The target is an HPt (histidine phosphotransfer) domain-containing protein from Actinoplanes, possibly just one domain of it.

Target sequence: MEDGREGEIRTRLADIGGPEPGDGERALMARLVRSFVGKTPAGVELLGELLRGGDPEAVRDHAHSMKGSAANIGADQLAAIFREVEDAARDGAVPDPDLTIGRLAAEQALVLGLLEDVAAELERV

The site is mostly helical. Target I16, L28, M29 and L32 form a nonpolar patch, bordered by polar target residues including E25, R31, K39 and N72. The binder, an 83-residue miniprotein, meets it with its first two helices.

Starting binder: DRERILRLAEALLEDAEWFLSSGDEEDLEEFRDILRYFFEIYGFSPGARSEIMEAFEAVAGDPENFDDFPEPFREAVRAHAER

In silico complex, binder last:
């Protein structure tokens, strides 16, 4: 039984691809994962700018988008942080930028390397 | 197999909002490439590819209308999967 971040990623990808996906399907899933990995640092940076800007509607919309993308590839801890930001913004609150970005940076450090490893595995096998 | 095509289509749609909201031409082109690859692995007809790409381009040129893309995409994928 798998625990933690790797298990969440693999479970989500297995839900998408089903049993024994073909080479093309594996490559497509790898491309989705790599797209997320490539765009997340800039997406988090933009979220920080929006948080400092203090506009809850802009924060909500961006956090919602990042949450969806993270959940899509099984980065569930990143998705949970984005969800907390989205929920606060929906209530008209703007979370502290430094604390929020610090949490996201810490989670990125734990999960983006795992995502790169999983993408490479999909591409080889 | 029909279920896998639909699950992959939904996964593509989950990312589409990010690509469209970016407004960056490099991001839009990345998503176009993802769609083209999806068409290739499942053998979509040229007509179905054109229909889906036209629906995408309609919202890519007007990101405020992104909500107009998902259902035409789903309909075209369902039609393909039923063949």
């Amino acid at each position: 039984m798998e625990d933690g971040r790797e298990g969440e990623i693999r479970t989500r990808l297995a839900d998408i691809g089903g049993p024994e996906p073909g080479d093309g399907e594996r490559a497509l899933m790898a491309r989705l994962v790599r797209s997320f990995v490539g765009k997340t640092p800039a997406g988090v940076e933009l979220l920080g700018e929006l948080l400092r800007g203090g506009d809850p509607e802009a924060v909500r919309d961006h956090a919602h988008s990042m949450k969806g993308s993270a959940a899509n590839i099984g980065a569930d801890q990143l998705a949970a942080i984005f969800r907390e930001v989205e929920d606060a913004a929906r209530d008209g609150a703007v979370p502290d930028p430094d604390l929020t970005i610090g949490r996201l940076a810490a989670e990125q450090a734990l999960v983006l390397g795992l995502l790169e490893d999983v993408a490479a595995e999909l591409e080889r096998v | 197999d029909r279920e896998r095509i639909l699950r992959l289509a939904e996964a593509l749609l989950e990312d589409a909002e990010w690509f469209l909201s970016s407004g960056d031409e490099e991001d839009l082109e990345e998503f176009r490439d993802i769609l083209r690859y999806f068409f290739e692995i499942y053998g979509f007809s040229p007509g179905a590819r054109s229909e889906i790409m036209e629906a995408f381009e309609a919202v890519a040129g007007d990101p405020e209308n992104f909500d107009d893309f998902p259902e035409p995409f789903r309909e075209a994928v369902r039609a393909h999967a039923e063949r």

All structures and binding outcomes here come from prediction, not measurement. Each step modifies the current lead, the best design so far.

## Step 1: R4K, D15E

Binder R4 pairs with target E25 and hydrogen-bonds to a target loop's backbone; binder D15 bonds to target N72. In this variant, the predicted interaction is preserved. Lysine keeps only the salt bridge, while glutamate also reaches target L32 and S69. Conserving both charges may suffice. The starting design remains the lead.

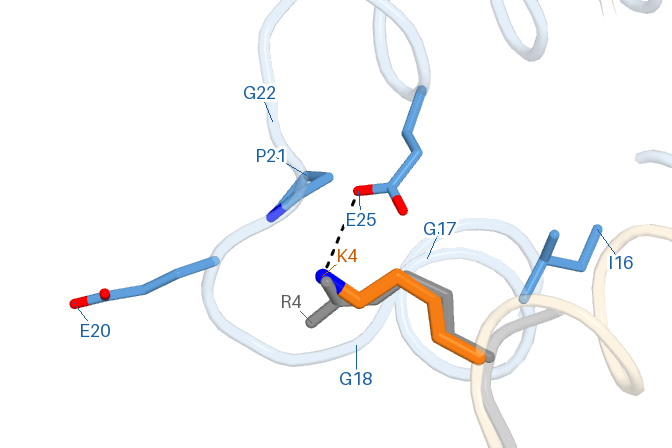
R4K near target G17 and E25, with the old side chain gray, the new one orange and target residues blue. Each close-up shows one of several predicted models, with close polar atoms joined by dashes; the discussion ignores those that don't recur across predictions.

## Step 2: L12D, S21Q, Y37S

Binder L12 rests on target L32, binder S21 grazes target S65, and binder Y37 covers target G24, A27 and L28. These swaps strongly disfavor predicted binding and are dropped. All the new side chains make only glancing contact, suggesting that the patch loses nonpolar cover.

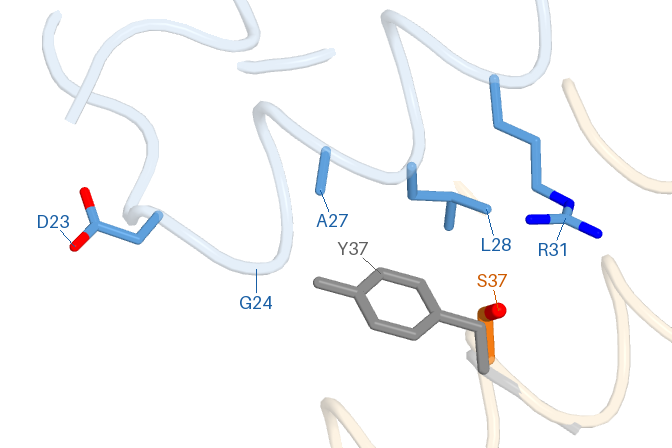
Y37S near target G24, A27 and L28.

## Step 3: L8T, I34E

Binder L8, on helix 1, contacts target I16 and L28; binder I34, on helix 2, contacts target R31 and L32. This binder is predicted to engage far less tightly than the current lead. Threonine loses target I16, and glutamate only skims the surface. Both are probably too polar for the patch.

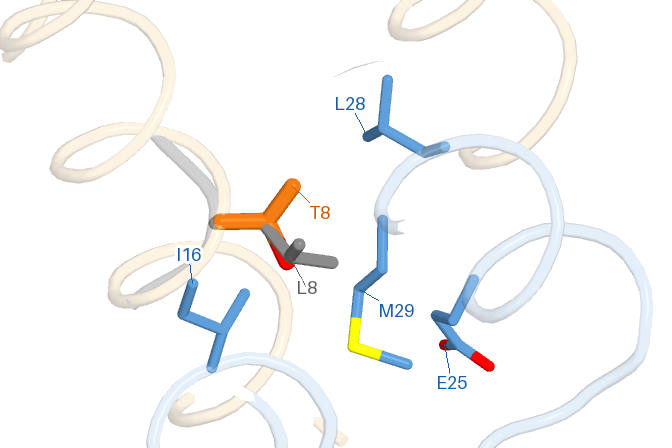
L8T near target I16 and L28.

## Step 4: R7D, A11N, E14P

Binder R7 and A11 touch target I16, while binder A11 and E14 meet target N72. With these swaps, the binder is expected to bind far worse. No reliable arrangement emerges, so contacts cannot explain why. Proline may disrupt helix 1, and asparagine may crowd alanine's space.

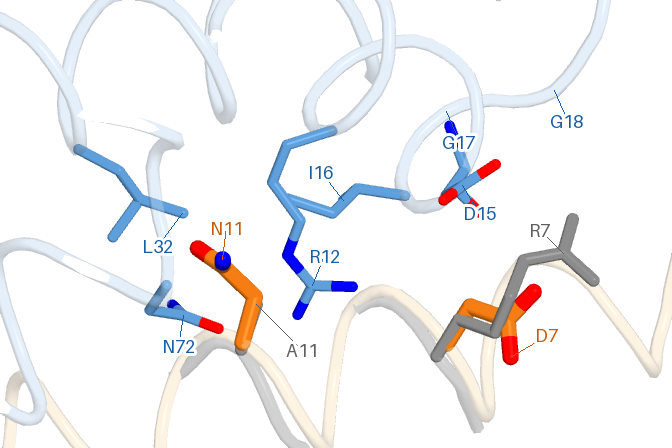
A11N and R7D near target D15, I16 and N72.

## Step 5: L8H, E14H

Binder L8 sits on the nonpolar patch, and binder E14 lies against target N72. The modelled interaction is greatly weakened. Yet binder H8 adds target E25 and M29, and binder H14 keeps its partner. Burying a polar ring may cost more than the added contact returns.

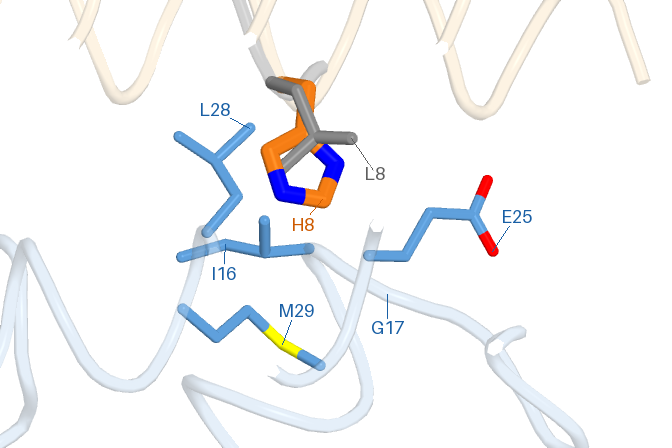
L8H near target I16, E25, L28 and M29.

## Step 6: E17Y, Y37F

Binder E17 brushes target H64 and S65, and binder Y37 hydrogen-bonds to the backbone of target G24. The pair is computed to be binding-neutral and is not kept. Binder Y17 stays peripheral, while phenylalanine lies against target A27, L28 and R31. The lost hydrogen bond therefore seems dispensable.

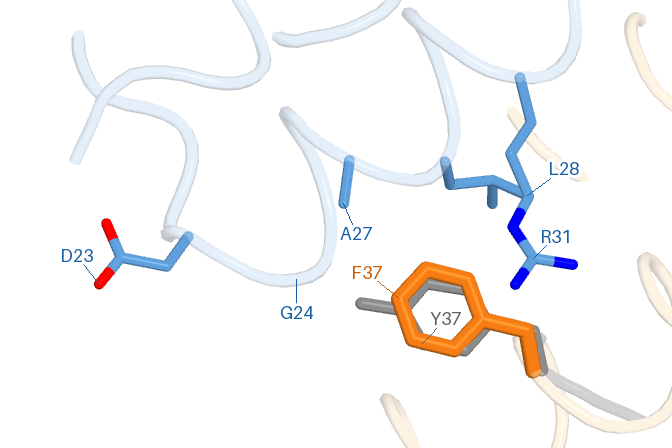
Y37F near target A27, L28 and R31.

## Step 7: L8S, Y37W

Binder L8 and Y37 both contact target L28. The variant engages far less tightly in the prediction. Serine hardly reaches the patch, tryptophan rests only on target A27, and binder F38 loses target L28. Uncovering that leucine is a likely cause.

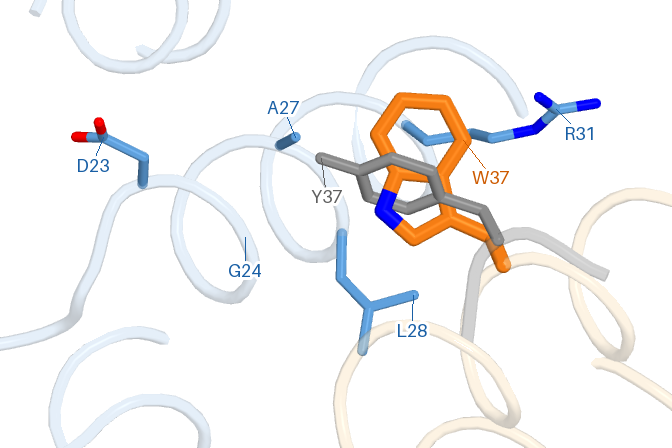
Y37W near target A27 and L28.

## Step 8: R4E, E30I, F38K

Binder R4 and E30 form salt bridges with target E25 and K39, respectively; binder F38 touches target L28. If these swaps are made, predicted binding is much worse. The binder shifts: its E4 has no lasting partner, its I30 meets target R31 and L32, and its K38 bonds to the backbone of target D15. Lost charge pairing and lost nonpolar contact may both contribute.

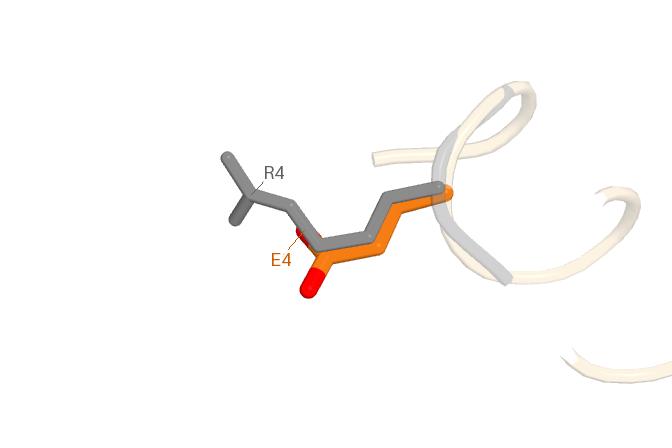
R4E, with the old binder laid onto the new pose and no target residue close enough to draw.

## Step 9: L8M, E14Q

Binder L8 touches target I16 and L28, and binder E14 touches target N72. The predicted interaction is strengthened, and this variant becomes the current lead. Methionine adds target E25 and M29, while glutamine hydrogen-bonds to target R12 and the backbone of target G68. Methionine reaches the same residues as histidine did, so its flexible, nonpolar character may be what matters, although neither swap is tested alone.

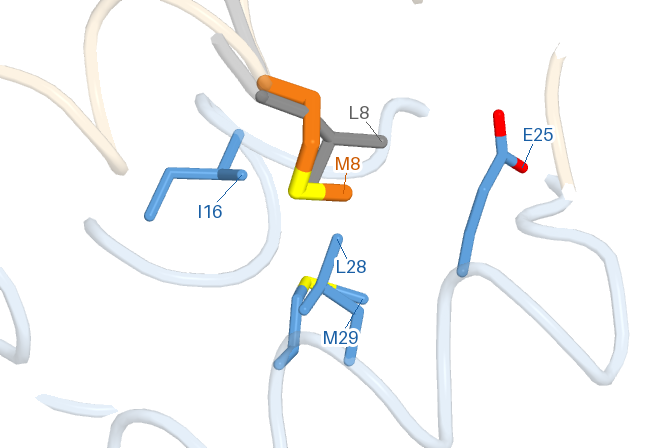
L8M near target I16, E25, L28 and M29.

## Step 10: R4K, D15E

In the current lead, binder R4 pairs with target E25 and binder D15 bonds to target S69. The swaps are predicted to be binding-neutral, so the lead stands. Lysine keeps the salt bridge, and glutamate meets target L32 and N72, perhaps offsetting binder Q14's lost bond to target R12.

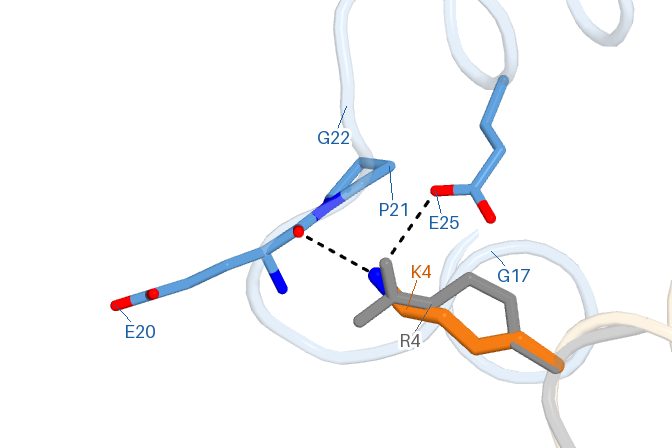
R4K near target E20 and E25.

## Step 11: A11K, L12N, E17L

Binder A11 nestles against target I16, binder L12 covers target L28 and L32, and binder E17 bonds to target H64. This binder is modelled as engaging far less tightly. Lysine contacts target L32 instead, the other new residues make little contact, and binder R4 and Q14 lose hydrogen bonds. Added bulk and polarity probably unsettle helix 1 on the patch.

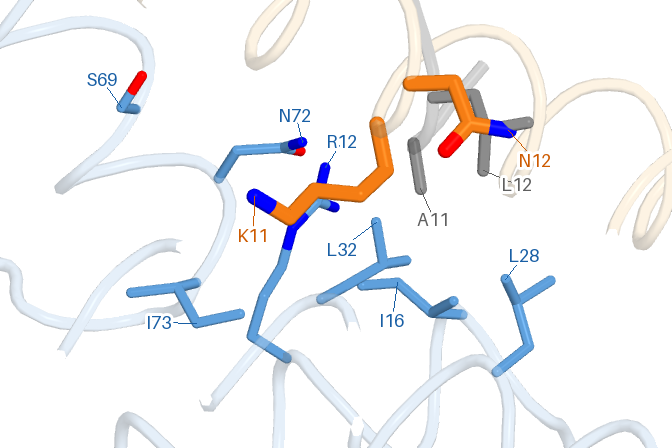
A11K and L12N near target I16, L28 and L32.

## Step 12: W18Y, Y37L

Binder W18 lies against target K39, H62 and M66, and binder Y37 against target G24, A27 and L28. With both swaps, the binder is expected to bind better and becomes the current lead. Tyrosine contacts target K39, S65 and M66, while leucine settles on target L28. New salt bridges join binder D15 to target K39 and binder E30 to target R31. The smaller side chains may together let the helices seat better.

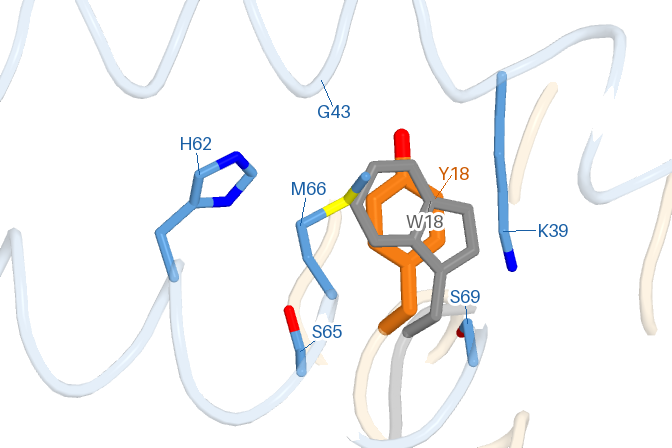
W18Y near target K39, H62, S65 and M66.

## Step 13: F19D, D33E, I41V

Binder F19 grazes target S35 and K39, binder D33 pairs with target R31, and binder I41 touches target G24 and L28. The computed interaction is strengthened, and all three swaps carry forward. Binder D19 gains a salt bridge to target K39, while the other two keep their partners. Trading an underused ring for a complementary charge plausibly helps, though it is not isolated, and binder Q14 loses its hydrogen bonds.

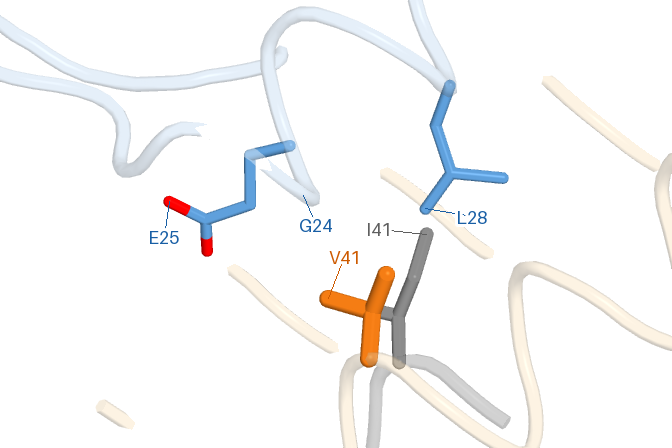
I41V near target G24, E25 and L28.

## Step 14: R4A, E33K, F38R

Binder R4 pairs with target E25, binder E33 pairs with target R31, and binder F38 covers target L28. Applied to the current lead, the swaps strongly disfavor predicted binding. The binder cannot be placed reliably, leaving only chemical inference: alanine cannot form a salt bridge, lysine may repel target R31, and arginine brings charge to the patch.

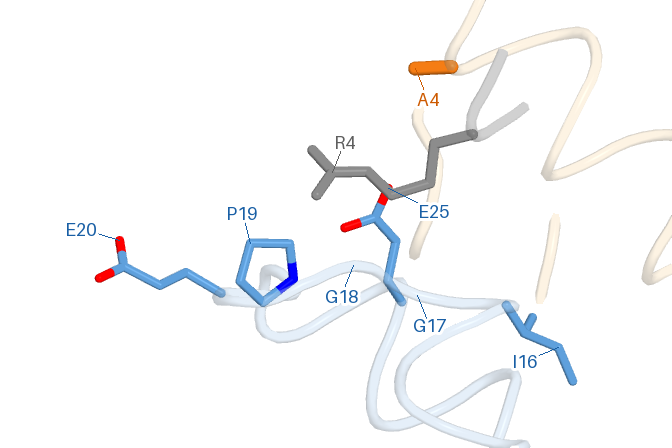
R4A near target G17 and E25, with the variant laid onto the earlier design's pose.

## Step 15: D15E, E75R

Binder D15 now contacts target L32, S35 and K39; binder E75, on helix 4, has no lasting target partner. The variant is predicted to engage about as tightly as the current lead, which stays. Glutamate keeps the same contacts and arginine gains none, suggesting that either acid serves at binder position 15.

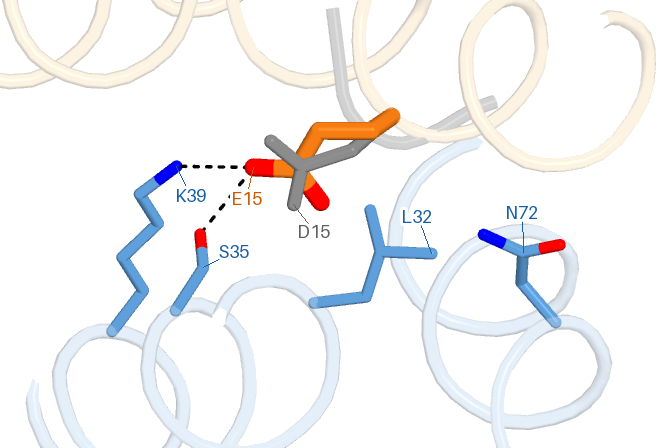
D15E near target L32, S35 and K39.

## Step 16: D62N, A76K

Neither binder D62, in a loop, nor binder A76, on helix 4, consistently touches the target. With these swaps, the binder is expected to bind about equally well, and the lead is unchanged. The new residues also stay out of the interface, which probably explains the tolerance.

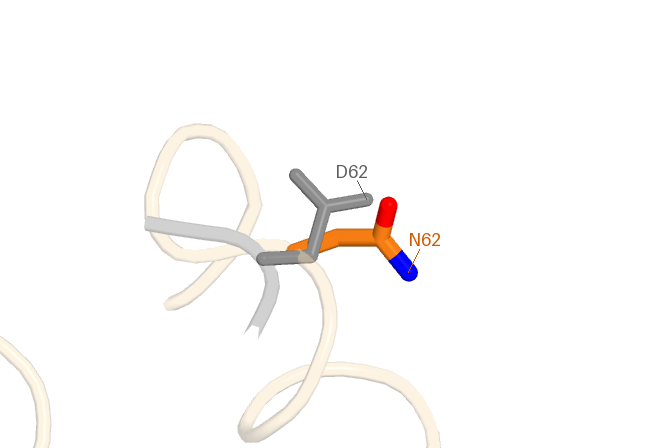
D62N, with no target residue close enough to draw.

## Step 17: D15E, S22Q

Binder D15 pairs with target K39, while binder S22 lacks a regular partner. The predicted interaction is preserved, and neither swap is kept. Glutamate retains the salt bridge and glutamine bonds to target H62, but binder Y18 loses that histidine and binder I34 loses target L32. The changes may cancel.

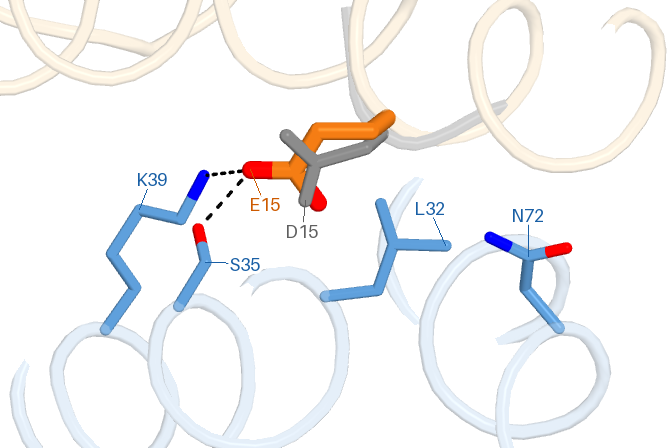
D15E near target L32, S35, K39 and N72.

## What the predictions favor

The best design comes from step 13 and carries L8M, E14Q, W18Y, F19D, D33E, Y37L and I41V. Its predicted binding is far better than the starting design's, with a confidently modelled interface.

Final binder: DRERILRMAEALLQDAEYDLSSGDEEDLEEFREILRLFFEVYGFSPGARSEIMEAFEAVAGDPENFDDFPEPFREAVRAHAER

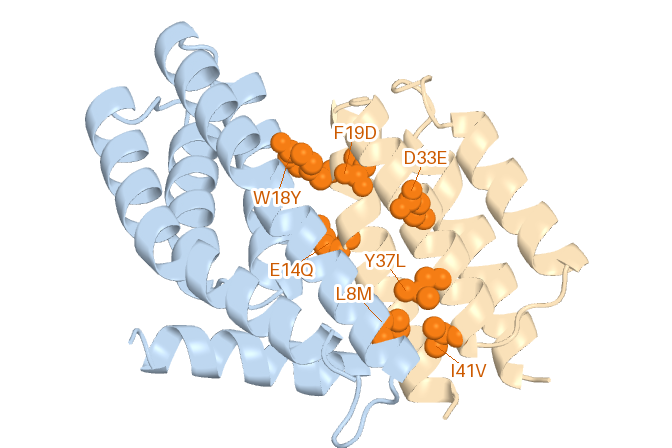
The final complex, with the target pale blue, the binder pale orange and side chains that differ from the start as orange spheres.

The predictions favor nonpolar cover for target I16, L28, M29 and L32, supplied by binder M8, a small A11, L12, I34, L37, F38 and V41. Around this center they favor complementary charges: a positive residue at binder position 4 for target E25, acids at binder 15 and 19 for target K39, and acids at binder 30 and 33 for target R31. An aromatic ring at binder 18 covers target K39 and M66.

Because the swaps come in groups, these individual roles remain inferences. The predictions argue against short polar or charged side chains on the patch, bulk at binder position 11, proline in helix 1, and reversed charges at the rim.